Substitutions in a nanobody directed against a VOC domain-containing protein

The target was a VOC domain-containing protein with the sequence: MTARGSAASIAPHTPCSHPLGRIAMLHHLSLGVSAIDTSVTFYDAVLGALGYVRVWSDLAPGTDDQAVGYGWAGGGDKLALKQSTAVPLAAGAGFHLAFSAASTAAVDAFYAAALQYGGRCNGAPGLRPDYGDDYYAAFVIDPDGHRIEAVHNQPAG

The starting nanobody had the sequence: QLQLVESGGGLVQAGGSMRLSCAASGTISKYKMGWHRQAPGKQRELVAKIYDGKTDYDDSVKGRFTISRDNTKNTVYLQMNSLKVEDTAVYYCAARPKKHHYPLYWGQGTQVTVSS

Here is the predicted structure of the unmutated complex.
Amino acid sequence: MTARGSAASIAPHTPCSHPLGRIAMLHHLSLGVSAIDTSVTFYDAVLGALGYVRVWSDLAPGTDDQAVGYGWAGGGDKLALKQSTAVPLAAGAGFHLAFSAASTAAVDAFYAAALQYGGRCNGAPGLRPDYGDDYYAAFVIDPDGHRIEAVHNQPAG
Amino acid sequence: QLQLVESGGGLVQAGGSMRLSCAASGTISKYKMGWHRQAPGKQRELVAKIYDGKTDYDDSVKGRFTISRDNTKNTVYLQMNSLKVEDTAVYYCAARPKKHHYPLYWGQGTQVTVSS
């Protein structure tokens, strides 16, 4: 196929055709953190284990609006952490954030990193049959009490 | 939707000076305006920010770089003096609403290369 059409190896009708032209429901999330340097160390590690990266930062010393953003490399941020003096920072029971993991090994690494960098166990890595046959997840609590999860929910293999 | 366009980058010798400009498509007075830079293999890190007359700098540039703005021209500037090889990066202008990190607007970036 010439670069003119470039589809193909003559791709058949592969437009982005479907009624799924919907934008993502959640555009982004933001969490308040009490000590952003501590939180950056934690989230660099736990999100790094899942393949997400810090995509921008403002850590200017002595300011009250320090923040960082995480997402895929080359993309916009989907999770921001913001330095905050507000209390309470964590919403408590019934709220959590679940991050997608590409493999069960990534879930395991997320959990290990969380325990190493100032988080606490809220559920060791493992299958959760009550959530589905292939639901493999770990649950941790971050340094500010935010409840977070990593989940791989696809058939093995 | 605010559009930001950076200019003024290029090649400069260590010890030299350079001024970057960021032209905005609309009123900037209500935004926290800033410059970030991205060296190869790193994320975009804040260099300087300005809001409501207050300026703040990363420690690595404090005393050498000055951010300023001209609200009548909807333009933000970064004066960079005493440049070091370590300042080599793509420099991005950013606008951030004061109440909310979203949406964060970015320019396309301008390359600054400092040679020894």

All structures and substitution effects were computed, and none was measured experimentally.

Y102->K, in CDR3 of the nanobody, lowered predicted affinity. Y102 had rested against target H28. Lysine kept that contact, reached target W56 and formed a salt bridge with target D77, so the contacts did not explain the decline. The starting nanobody remained the working design.

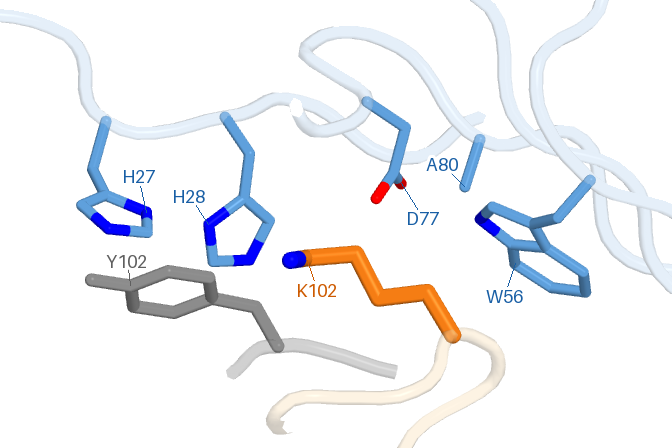
Y102->K near target H28, W56 and D77, with the old side chain gray, the new one orange and target residues blue. Here and below, any dashes link polar atoms that lie close in one sampled model; the text goes by what most predictions agree on, which may be fewer bonds.

K49->A + Y102->L + L104->R was strongly disfavored by the calculation, and no reliable binding pose emerged. In CDR2, K49 had formed salt bridges with target D58 and D65 and a hydrogen bond with target T63. Alanine can supply none of these, a plausible cause, although the CDR3 substitutions may have contributed.

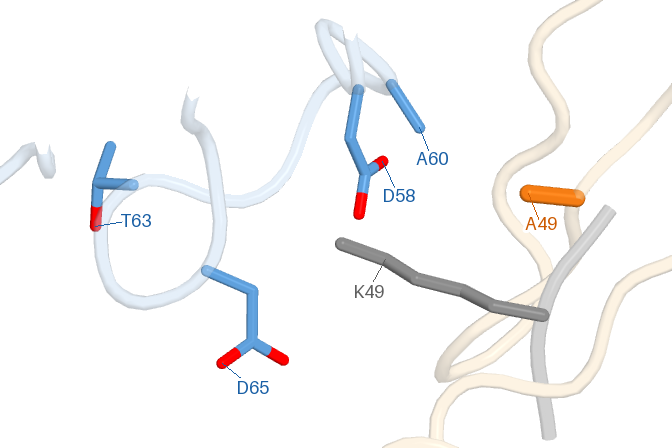
K49->A near target D58, T63 and D65.

With Y102->G + L104->V, predicted affinity fell sharply. The nanobody could not be placed with confidence. Glycine removed the ring that had met target H28 and may have loosened CDR3, whereas L104 had made no consistent target contact.

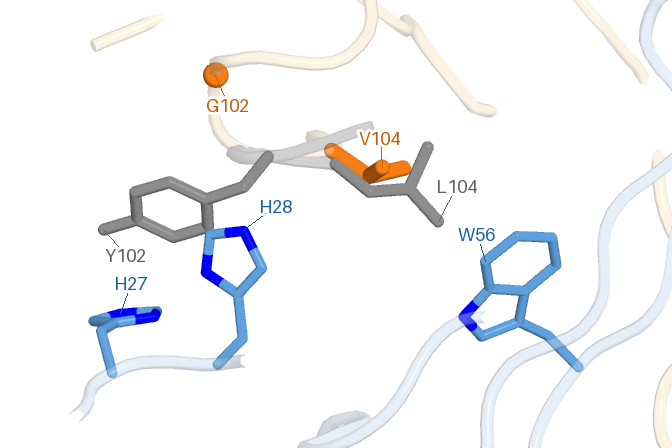
Y102->G + L104->V, overlaid on the earlier pose, near target H27, H28 and W56.

The candidate K49->H + H101->L + Y102->H was expected to be a much weaker binder, and its pose was uncertain. Histidine, shorter than lysine and mostly neutral, was probably a poor partner for target D58 and D65. The CDR3 residues facing target K82 and H28 changed too, so no single cause could be assigned.

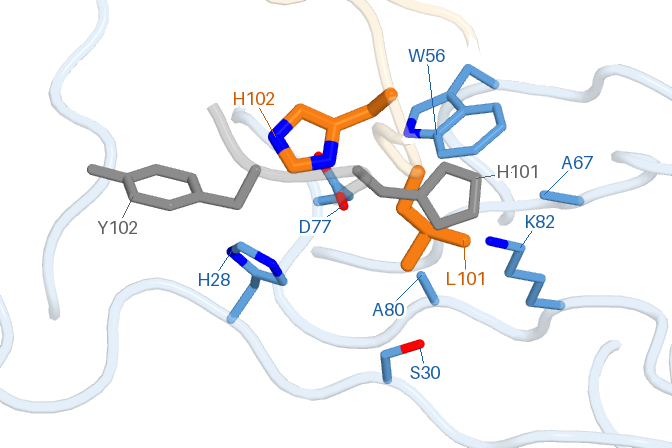
H101->L + Y102->H near target H28, W56, D77 and K82.

D56->Q + H100->S + Y102->S was expected to reduce affinity. In CDR2, Q56 lay against target T63 as aspartate had. Both CDR3 serines lost contact with target H28, and S102 only grazed target W56, D77 and A80, suggesting that small side chains covered this surface poorly.

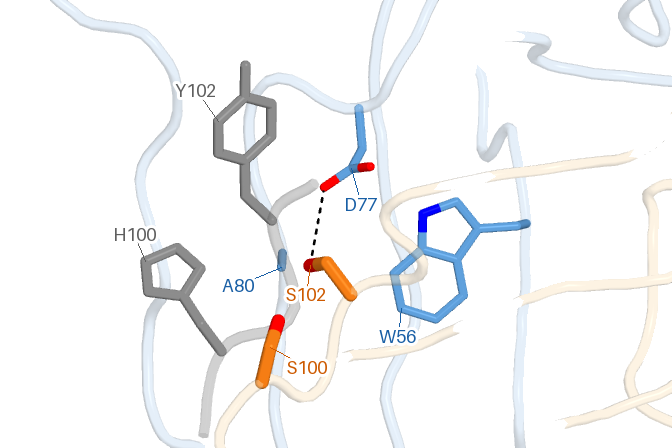
H100->S + Y102->S with target W56, D77 and A80.

The calculation disfavored R96->S + H100->Y. Serine gave up the salt bridges from R96, in CDR3, to target D58 and D65, while Y100 left target H28 and merely brushed target K82. Either loss could have mattered.

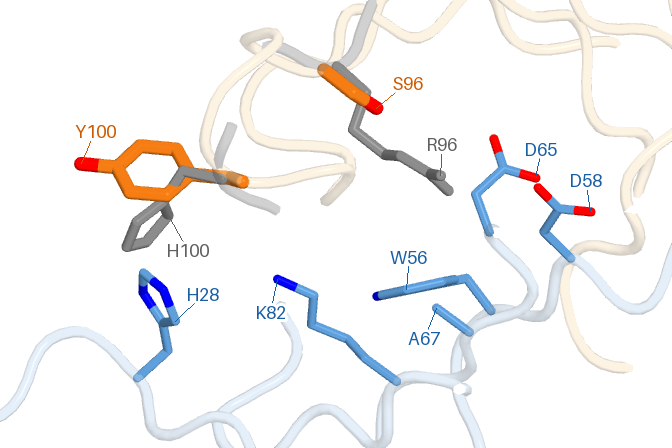
R96->S + H100->Y near target H28, D58, D65 and K82.

Y102->H alone left predicted affinity essentially unchanged. Histidine preserved the contact with target H28 and also met target W56 and A80, so one ring apparently could stand in for another. The substitution was not retained.

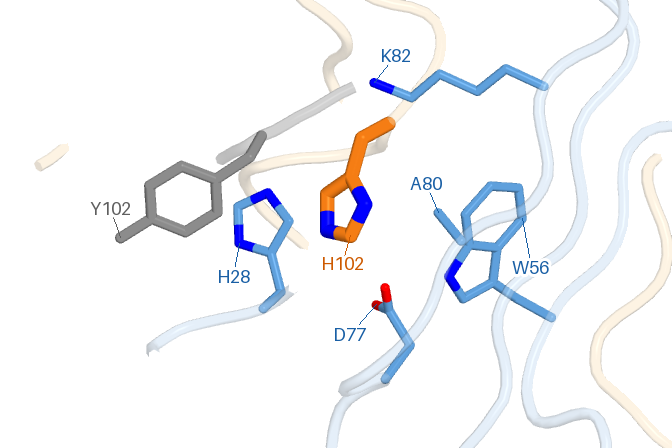
Y102->H near target H28, W56 and A80.

Y51->K + H101->N raised predicted affinity and became the working design. H101 had leaned on target K82, whereas N101 hydrogen-bonded to the backbone of target D65. Nearby, H100 gained a backbone hydrogen bond to target K82, and Y102 a hydrogen bond to target D77. R96 settled against target D58 but lost its salt bridge with D65. Neither residue at CDR2 position 51 contacted the target consistently, but lysine added positive charge opposite an acidic site, so either substitution could have helped.

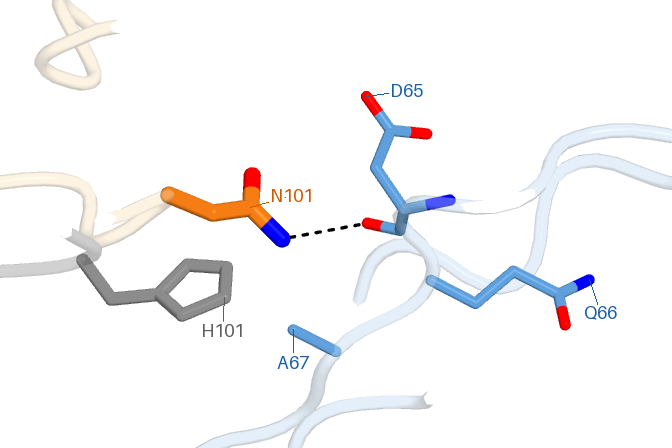
H101->N near target D65, Q66 and A67.

Y102->R was expected to enhance affinity and was carried forward. Arginine stayed against target H28, reached target W56 and replaced the hydrogen bond to target D77 with a salt bridge. N101 gained a hydrogen bond to the backbone of target Q66 and contacts with target A67 and K82, while H100 lost its bond to K82. Lysine had made similar contacts at position 102 without benefit, so charge alone was an insufficient explanation. The flat guanidinium group, or the altered neighbor N101, may have made the difference.

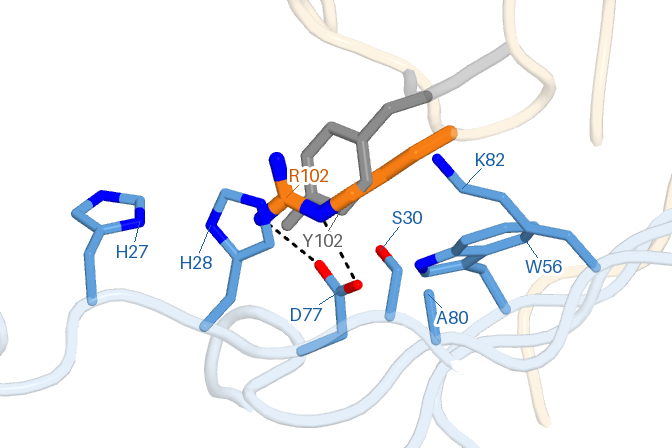
Y102->R near target H28, W56 and D77.

P103->D, in CDR3, caused a large fall in predicted affinity. Proline had lain against target W56, whereas aspartate hydrogen-bonded to target H28, and L104 met the tryptophan instead. N101 lost its hydrogen bonds to the backbone of target D65 and Q66. The new contacts apparently did not compensate for this rearrangement of the loop.

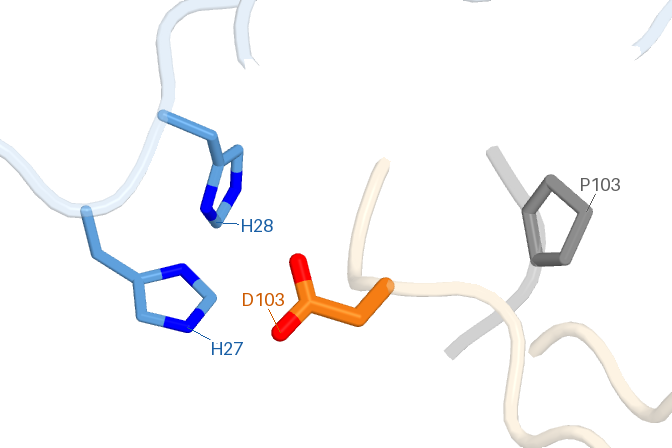
P103->D near target H27 and H28.

K49->N + D56->N + N101->M was expected to bind far more weakly and gave no dependable pose. N49 lacked the charge that had paired with target D58 and D65, and M101 lacked the amide suited to bonding with the target backbone. Both were plausible, though unseparated, causes.

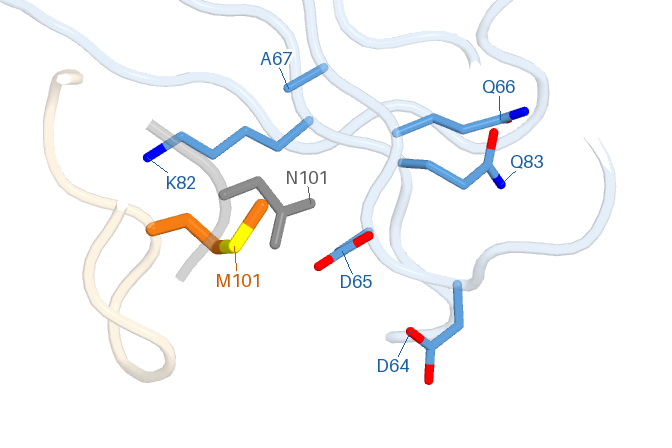
N101->M near target D65, Q66, A67 and K82.

Predicted affinity dropped steeply with K99->E + P103->M. Methionine maintained the contact with target W56, and CDR3 position 99 had no stable contact before or after. R96 regained its salt bridge with target D65, but N101 lost its bonds to the backbone of target D65 and Q66. Reversing a charge near an acidic surface may have disturbed the loop, although that substitution was not tested alone.

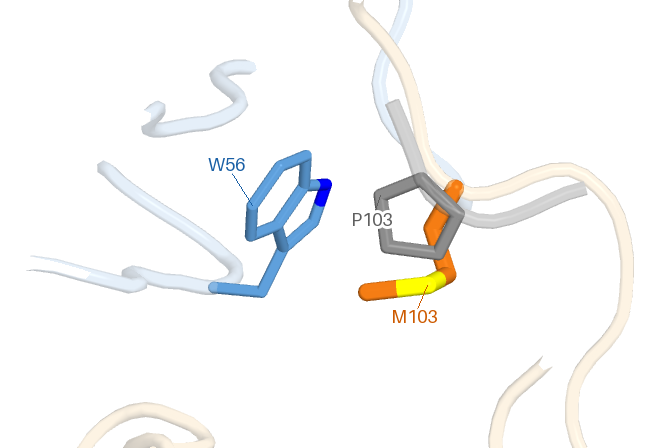
P103->M beside target W56.

K49->Y + Y57->F + R102->Q was heavily disfavored by the calculation, which left the pose unresolved. Y57, in CDR2, had only skimmed target A60 and P61. The likelier cost was removal of the positive charges that had engaged target D58, D65 and D77.

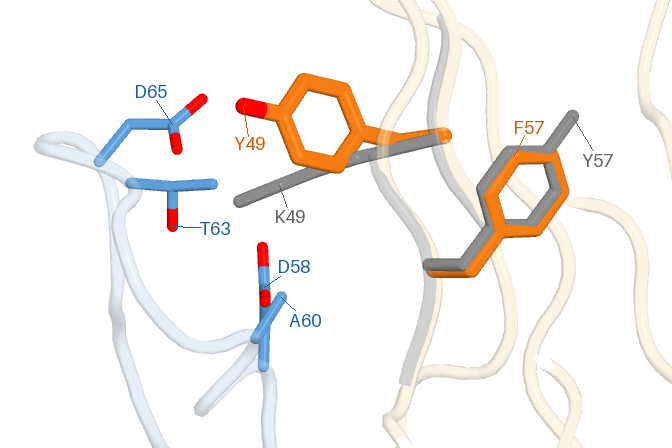
K49->Y + Y57->F, overlaid on the earlier pose, near target D58, A60, T63 and D65.

The candidate D56->Y + P97->D + P103->M was expected to be a stronger binder and became the working design. Nanobody Y56 covered target G62 as well as T63, M103 lay against target W56, and CDR3 position 97 remained without a regular partner. L46 gained contact with target A60, K51 met target D65, and H100 recovered its backbone bond to target K82. N101 lost several contacts but kept its hydrogen bond to the backbone of target D65. Broader coverage of the target loop may explain the gain, but no substitution was isolated, and M103 had also appeared in a disfavored candidate.

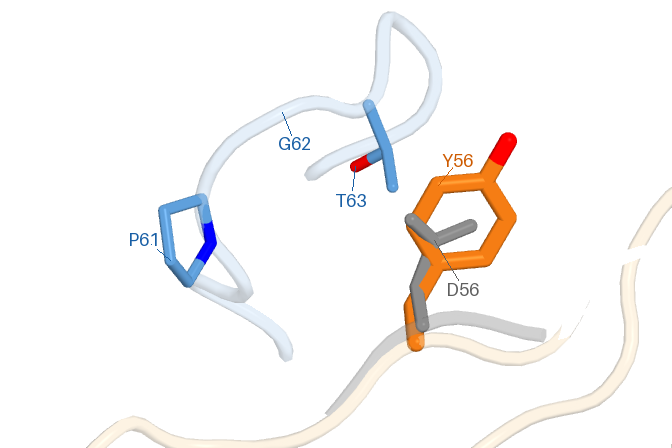
D56->Y near target P61, G62 and T63.

R96->N + R102->T was expected to reduce affinity greatly. The salt bridges to target D58 and D77 disappeared, leaving N96 in marginal contact with target K82 and T102 with a backbone hydrogen bond to target H28. The nanobody shifted and lost contacts with target V55, A60 and G62, suggesting that one or both arginines had helped to orient it.

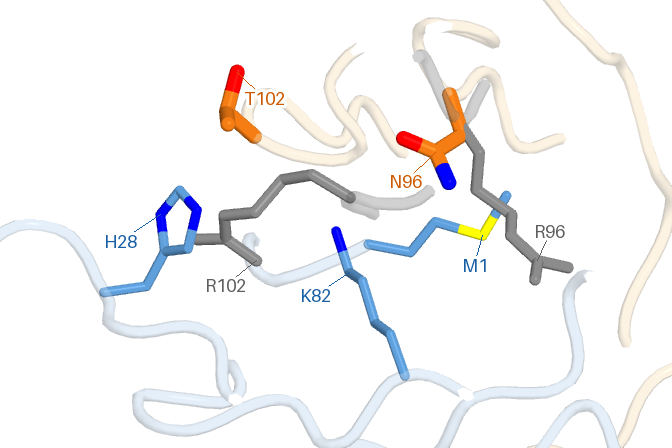
R96->N + R102->T near target M1, H28 and K82.

With R96->G alone, predicted affinity fell substantially. Arginine had formed a salt bridge with target D58 and a hydrogen bond to the backbone of target D65, while glycine made no lasting contact. K51 also lost its packing against target D65. This isolated the importance of R96, probably reflecting its charge and reach, although glycine may also have made CDR3 more flexible.

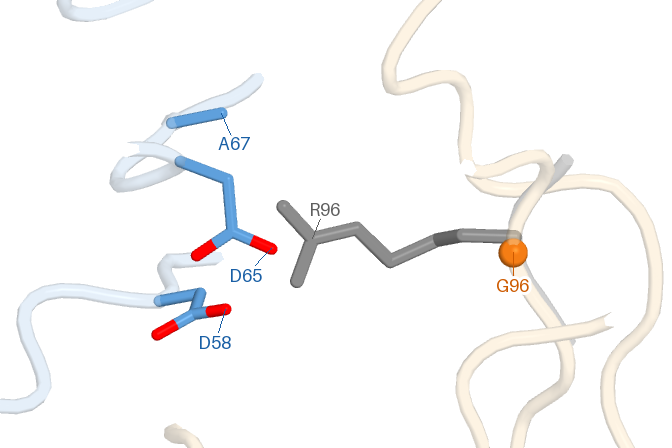
R96->G near target D58, D65 and A67.

The calculation strongly disfavored N101->K + M103->L. Leucine still met target W56, but K101 lost the hydrogen bond to the backbone of target D65 and only lightly touched target D64 and K82. Packing of Y56 on target G62 and of R96 on target D58 also lapsed. Extra positive charge apparently could not replace a well-placed amide, although leucine may have shared responsibility.

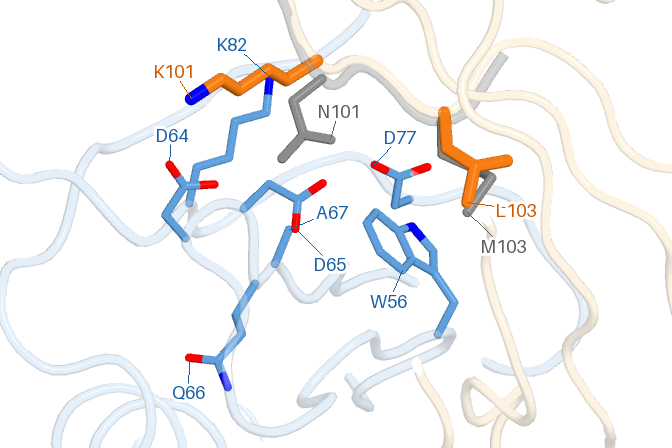
N101->K + M103->L near target W56, D64, D65 and K82.

K49->R lowered predicted affinity. Arginine reproduced the salt bridges with target D58 and D65 and the hydrogen bond with target T63. However, K51 lost a salt bridge with target D64, and Y56 parted from target G62, suggesting that the bulkier group fitted less well against this loop.

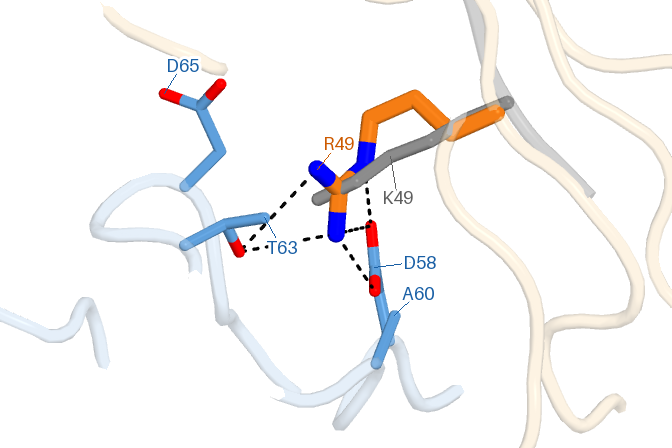
K49->R near target D58, T63 and D65.

The best design carried Y51->K + D56->Y + P97->D + H101->N + Y102->R + P103->M. Its predicted affinity was far above that of the starting nanobody, and its interface was modelled with confidence.

Its sequence was: QLQLVESGGGLVQAGGSMRLSCAASGTISKYKMGWHRQAPGKQRELVAKIKDGKTYYDDSVKGRFTISRDNTKNTVYLQMNSLKVEDTAVYYCAARDKKHNRMLYWGQGTQVTVSS

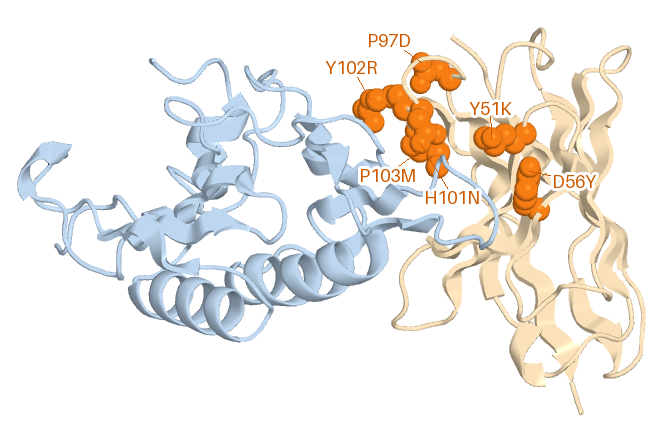
The final complex, with the target pale blue, the nanobody pale orange and side chains that differ from the start as orange spheres.

Overall, the predictions favored positive side chains placed precisely against the target's aspartates: lysine at nanobody position 49 for D58 and D65, arginine at 96 for D58, and arginine at 102 for D77 and the adjacent H28. K32 and K51 added salt bridges with target D65 and D64, respectively. Favored combinations also included asparagine at 101 to bond with the target backbone, tyrosine at 56 to cover target G62 and T63, and a nonpolar residue at 103 beside target W56. Framework residues H36, Q43, R44, L46 and W106, never varied, engaged the target strand from R54 to D58 through packing and backbone hydrogen bonds. The predictions disfavored replacing K49, even with arginine, removing R96, and placing aspartate at 103. Combinations with small residues at 102, glutamate at 99, or leucine, methionine or lysine at 101 were also disfavored.